# An antibody Fv against a Boletales lipid transfer protein

A tyrosine, set next to a proline in a surface loop, marked the site on this phosphatidylglycerol/phosphatidylinositol transfer protein from Boletales. Nearby strands offered the binder, an antibody Fv, a phenylalanine and a lysine. All structures and effects described here were predicted computationally, and none was tested by experiment.

Target sequence: MYFLKAALSLALLAGSALAQSTQLTLPAPYSTLIPGDNVTVRVGMGGYPENIDVVAMVIGLAACYDSECFPPTDTMGTILYQGPYKPVSGQYYEDFTVTVPKTFIPGKAALNVINFFMVGASYQPNVQYLNETVFIASLT

Starting Fv: VH: EVTLKESGPALVKPTQTLTLTCTFSGFPFNNFGIRLGWIRQPPGKALEWLANIHYKDTKFYNPSLKNRLTISKDTSKNQVVLTMTNMDPVDTATYYCARTYETRIDVWGQGTMVTVSS VL: DIQMTQSPSSLSASVGDRVTITCLASEDIFDELAWYQQKPGKAPKLLIYAADKLESGVPSRFSGSGSGTDYTLTISSLQPEDFATYYCQQGIGNIITFGGGTKVEIK

Predicted starting complex, target first:
């Protein structure tokens, strides 16, 4: 009984490693973004062994302080997108065109993603958090 | 503990292709902030970055050398491989495997000297 | 890509001297500046990252400052083991460039 519970815990950890299904591939990490410009944000979901039903995709931009960024579980920052995830047929990603706020503070920032989705016939809820460091240019 | 170990030929003839292998240990290569790659240093000269690879297989190359460089990884062997084509005596250098964390290099291999001569 | 101009290329100093080395980036690097020390025949060693953050195990006589495009490494009181070559480095956009290096020699 105890060993089976430990094995199930290890399987869930292994499943979490295999469930690195949500990926943030654009913009490249440590890229410079321009306030007021459009940015392509590419969010991928790799293959799952079961059906996936994405409930909501959220993209945020949060300023960092003293070169330190809060994790997306603490803050998402300014919300740039919230809505469905509908990749083009035959591809495992969707490109979101978002706008960097014109008034966004220059410096280091976190580009954050929340993916809330359901897995399989049991509708198992999953939340995945992603973040990526970017830099916001000064408009001077 | 984190280690990076370079291996490859010490001597290469002009026009040949150099293949260098870095074997890494002591950390999982699954963090978005980590890249593995290569930096070289000709004797008595400055450091020159060559290439990095991210665990999701995104690759970054020195723009002045990108047509000569290929970086790849074999995660089953904990290896990163650099290929550099059309070697010339000016490419004689110590080649370092390096780990980049965020924008900085936090781990260096010991380096391997590669001499290009007839 | 971002060019890093490091000065001076060499300097001579005595033990106990205050040493400053400067690094100019061709564009804003958002305080993402690292400093390395390299002794002959050895791999470089990280000293400072994010312009002013001291790497673990590095003596407190080393400090970094600067912002935007202008950065400085300072050694407050030079020690015999500090005679080495120093490099600045940036990595914005996943493209890494180094300064040309500063050789610090005994006077």

Numbering is sequential along each chain. Binder residues are marked HC (heavy chain) or LC (light chain), and unmarked residues belong to the target. Each mutant was made from, and compared with, the best design so far, called the incumbent.

## The light chain at Lys108 and Tyr30

Relative to the starting design, HC K56V/LC E32R greatly weakened the predicted association. HC Lys56 had rested against Gln23, while LC Glu32 had formed a salt bridge with Lys108 and touched Phe135. The mutant could not be placed reliably on the target. An arginine facing Lys108 plausibly turned attraction into repulsion, although the effects of the two substitutions were not separated.

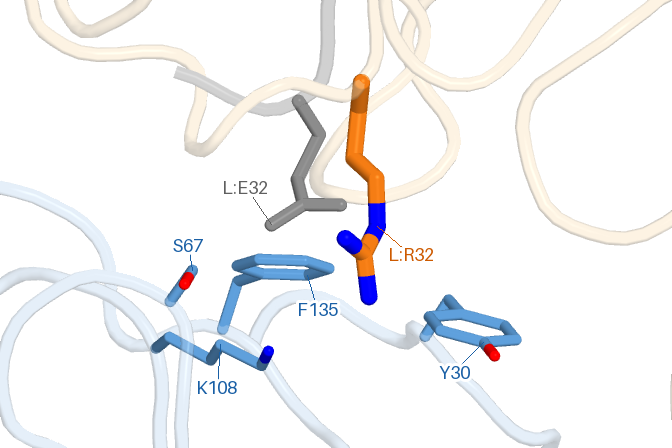
LC E32R near Tyr30, Lys108 and Phe135, with the old side chain in gray, the new one in orange and target residues in blue. Each close-up shows one of several predicted models, with close polar atoms joined by dashes; the text follows the consensus of the predictions, so the two can differ.

Once LC E32M was introduced, the Fv became a weaker binder in the prediction. Its binding geometry was uncertain. Methionine could in principle lie against Phe135, but it had no charge to offer Lys108, which suggested that the glutamate's carboxylate mattered at this CDR-L1 position.

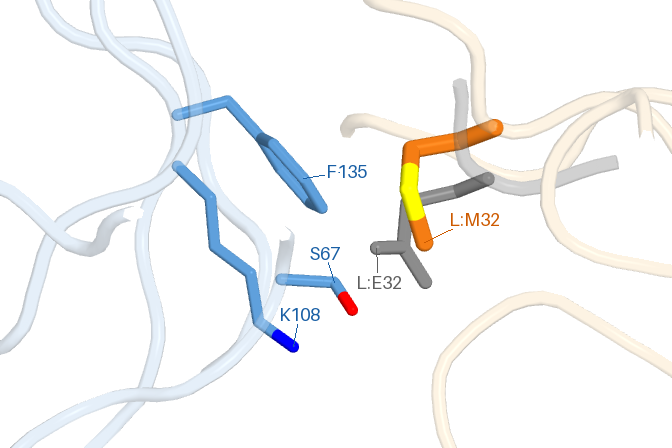
LC E32M beside Ser67, Lys108 and Phe135.

In predicted binding, the LC G93W mutant was severely impaired. LC Gly93, in CDR-L3, had made a main-chain hydrogen bond to the backbone of Tyr30. No dependable complex emerged with tryptophan. Glycine lets backbones approach closely and adopt unusual conformations, and a bulky indole probably interfered with one or both.

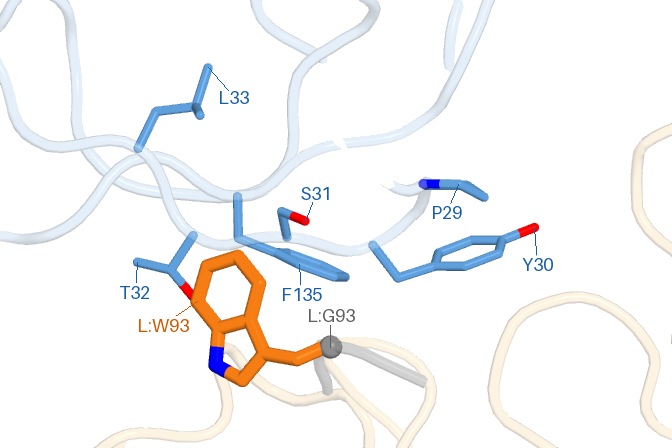
LC G93W, superimposed on the earlier design's pose, near Pro29, Tyr30, Thr32 and Phe135.

## CDR-H3 between Tyr30 and Lys108

Under HC E102R, the interface was expected to become weaker. HC Glu102 had lain against Tyr30 and, like LC Glu32, paired with Lys108. The arginine's contacts could not be established, but a positive charge beside that lysine was a likely liability.

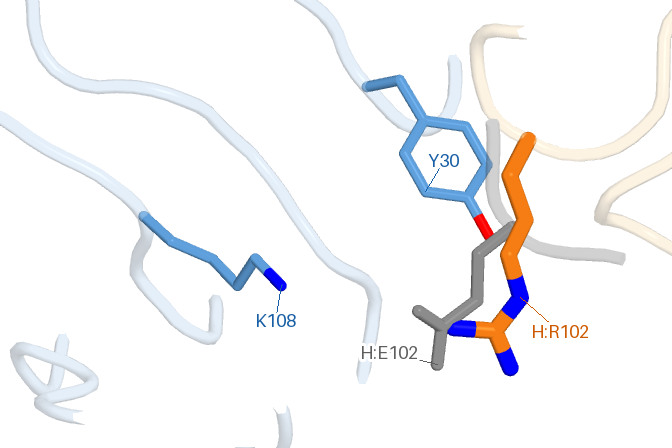
HC E102R with Tyr30 and Lys108.

Compared with the incumbent, HC E102L sharply weakened the modelled association. Leucine could not reproduce the salt bridge, and the Fv found no well-defined orientation. Since it fared worse than arginine, charge alone seemed an incomplete explanation: the position may also have favored a long side chain with a polar end.

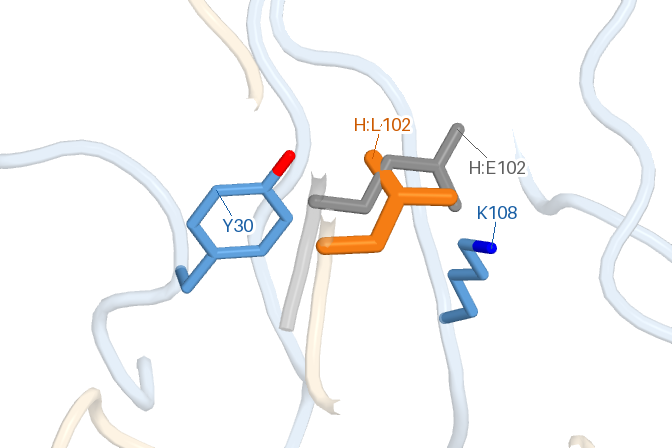
HC E102L with Tyr30 and Lys108.

With HC E102V in place, the Fv was computed to be a much weaker binder. Again the structure was too uncertain to interpret. Short, branched valine had neither glutamate's reach nor its polarity, consistent with a position poorly suited to aliphatic side chains.

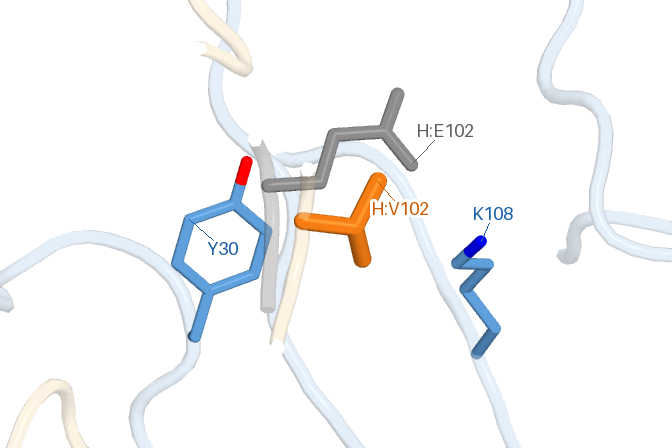
HC E102V with Tyr30 and Lys108.

## Around Phe135

Predicted binding of the LC F30Y/G93A mutant was impaired. LC Phe30 had covered Thr32, Phe135, Ile136 and Ala137, while LC Gly93 held the Tyr30 backbone. Either the added hydroxyl or the added methyl group might have crowded a close fit, but without a trustworthy structure or the single mutants, the cause remained open.

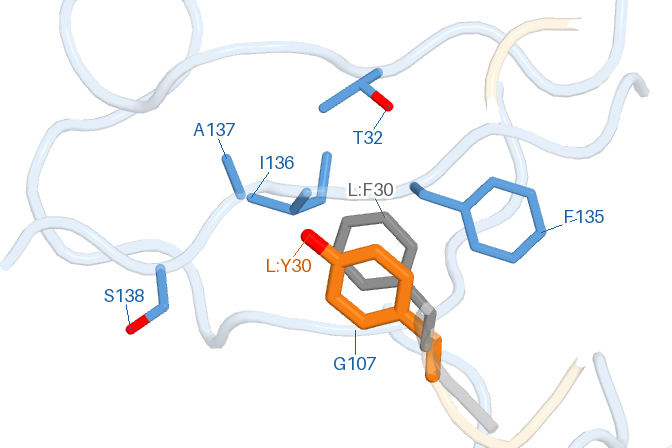
LC F30Y among Thr32, Phe135, Ile136 and Ala137.

Under HC T103N, the modelled interface became weaker. HC Thr103, in CDR-H3, had touched both Tyr30 and Phe135. Asparagine's placement was unresolved, though its polar amide was presumably a poorer partner for these aromatic residues than threonine's methyl group. The starting design remained the incumbent.

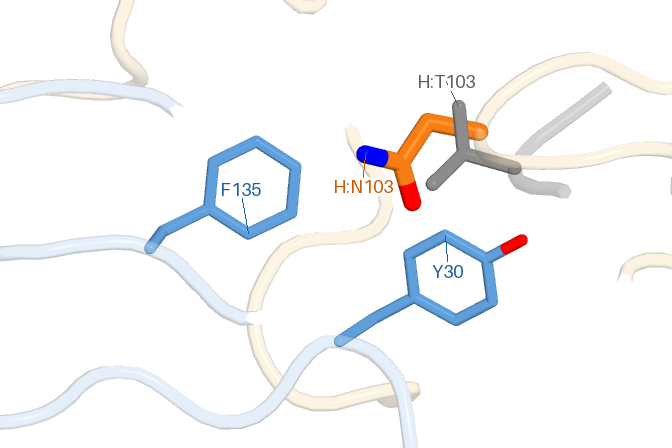
HC T103N with Tyr30 and Phe135.

## The Pro29–Tyr30 loop and its surroundings

Relative to the incumbent, HC F32K greatly strengthened the predicted association. HC Phe32, in CDR-H1, had made no persistent contact with the target, whereas the lysine donated a hydrogen bond to the backbone of Asn131. Its flexible, amine-tipped chain apparently reached a polar partner that a phenyl ring could not use. Elsewhere, LC Phe30 exchanged Phe135 for Pro106, HC Thr103 left Tyr30, and HC Lys56 lost its packing against Gln23. This mutant became the incumbent.

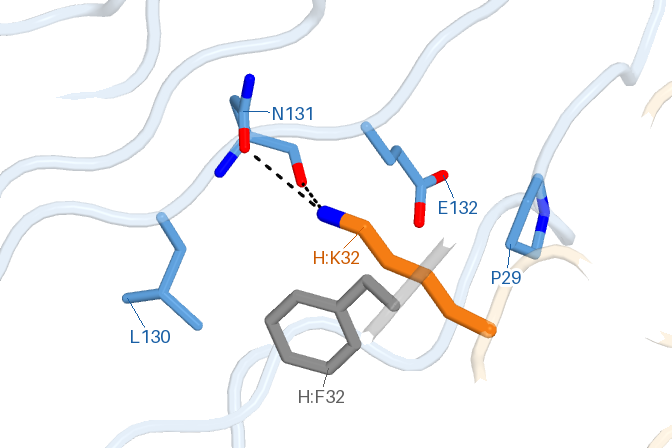
HC F32K near Pro29, Asn131 and Glu132.

Once LC G93Q/N94H was introduced, the Fv was predicted to be a far weaker binder. These CDR-L3 neighbors had gripped the target loop by its backbone, LC Gly93 at Tyr30 and LC Asn94 at Pro29, with the asparagine also leaning on Tyr30. The mutant yielded no reliable binding mode. The loss agreed with a need for glycine at LC position 93, although the histidine may have contributed.

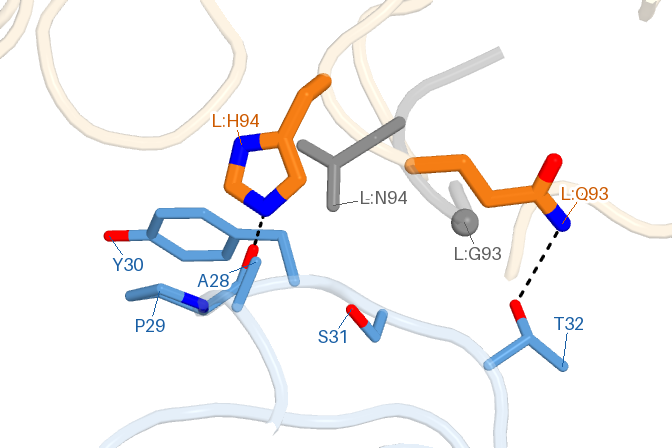
LC G93Q/N94H along the target loop from Ala28 to Thr32.

In computed binding, the HC G33L mutant was impaired. HC Gly33, in CDR-H1, had only grazed Tyr30. Leucine packed against that residue, and HC Thr103 regained its own contact with it. These added contacts did not explain the loss, and the substitution was not kept.

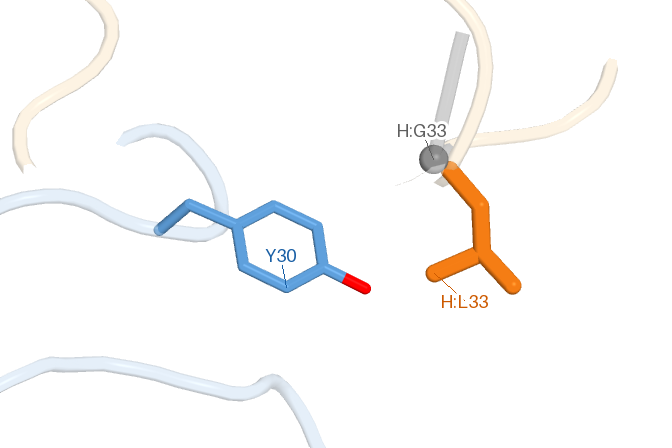
HC G33L beside Tyr30.

Under HC K56T, the interface was predicted to become stronger. In the incumbent, HC Lys56 of CDR-H2 had hydrogen-bonded to Gln23 and rested on Thr25. Threonine made no lasting contact, but nearby HC His54 now met Pro29. The shorter side chain may have let CDR-H2 settle against the proline, a gain that would have outweighed the lysine's contacts. The substitution was carried forward with HC F32K.

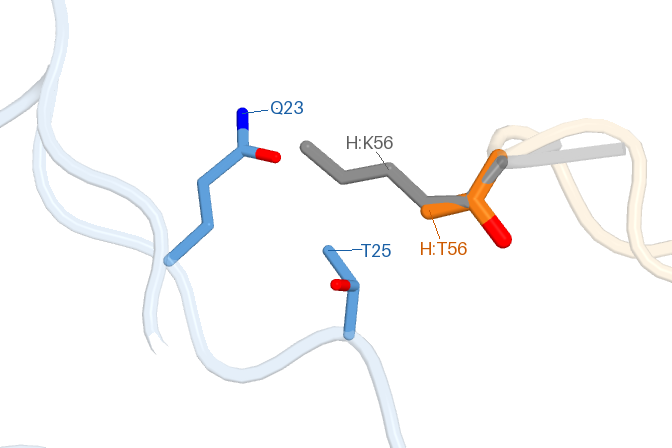
HC K56T with Gln23 and Thr25.

Against this new incumbent, HC G33T/H54Y strengthened the modelled association. HC Tyr54 kept the histidine's packing against Pro29 and added a hydrogen bond to its backbone, while HC Thr33, like glycine, merely brushed Tyr30. HC Lys32 gained contact with Pro29 and a salt bridge to Glu132, LC Phe30 picked up Ala137, and LC Asn94 lost its packing against Tyr30. Aromatic rings pair well with proline, so the tyrosine offered a plausible explanation, but neither substitution was tested alone. Both were retained.

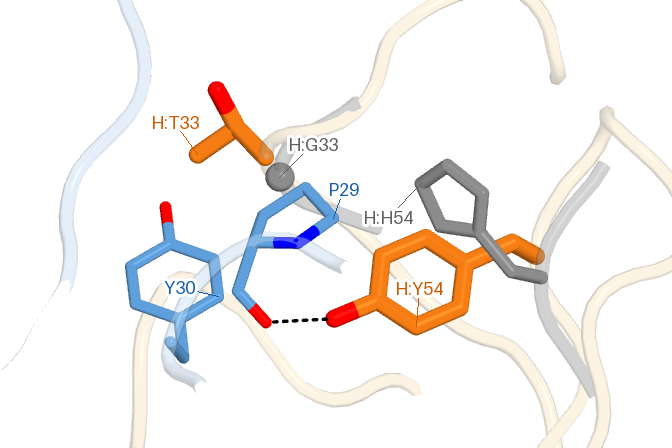
HC G33T/H54Y with Pro29 and Tyr30.

## The patch formed by Pro106, Gly107 and Ala137

With LC F30I/I92Y introduced, the Fv was expected to be a weaker binder. LC Phe30 had spanned Pro106, Gly107 and Ala137, whereas isoleucine reached only Gly107. LC Tyr92 preserved the contact that LC Ile92 had made with Phe135 and extended to Thr32. However, the salt bridge from LC Glu32 to Lys108 and the hydrogen bond between LC Gly93 and Tyr30 both disappeared. Redistributing bulk between the two loops may have shifted the light chain away from these polar partners. The incumbent stood.

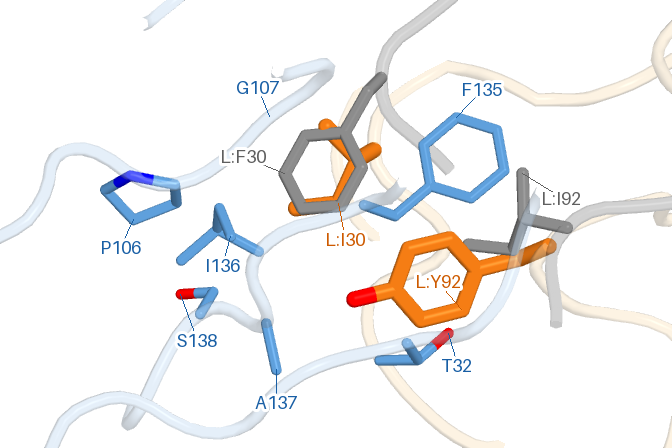
LC F30I/I92Y near Thr32, Pro106, Gly107, Phe135 and Ala137.

## The interface as a whole

The best design of the series carried HC F32K/G33T/H54Y/K56T with an unchanged light chain, and its predicted binding was far better than that of the start.

Final Fv: VH: EVTLKESGPALVKPTQTLTLTCTFSGFPFNNKTIRLGWIRQPPGKALEWLANIYYTDTKFYNPSLKNRLTISKDTSKNQVVLTMTNMDPVDTATYYCARTYETRIDVWGQGTMVTVSS VL: DIQMTQSPSSLSASVGDRVTITCLASEDIFDELAWYQQKPGKAPKLLIYAADKLESGVPSRFSGSGSGTDYTLTISSLQPEDFATYYCQQGIGNIITFGGGTKVEIK

Its interface was modelled with confidence. In this structure, HC Lys32 directed its hydrogen bond to the backbone of Leu24 rather than Asn131, while retaining Pro29 and Glu132. HC Arg35 and HC Glu102 lay against Tyr30, and HC Phe60 against Ala28. Lys108 was paired with LC Glu32, but no longer with HC Glu102.

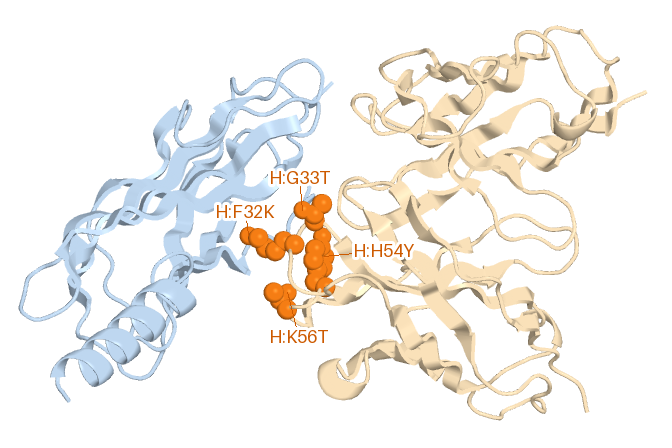
The whole final complex, with the target in pale blue, the binder in pale orange and side chains that differ from the start as orange spheres.

The predictions favored a binder that engaged the Pro29–Tyr30 backbone and matched the charges nearby. That meant glycine at LC 93, asparagine at LC 94 and tyrosine at HC 54 (tested only with HC Thr33), together with lysine at HC 32 for Glu132 and glutamate at LC 32 for Lys108. Glutamate was also preferred at HC 102, and threonine over lysine at HC 56. For packing, the favored arrangement set HC Thr103 and LC Ile92 against Phe135, with LC Phe30 across the adjoining loops. The predictions argued against removing either glutamate, especially for an aliphatic residue at HC 102, and against an amide at HC 103, a leucine at HC 33 or added bulk at LC 93.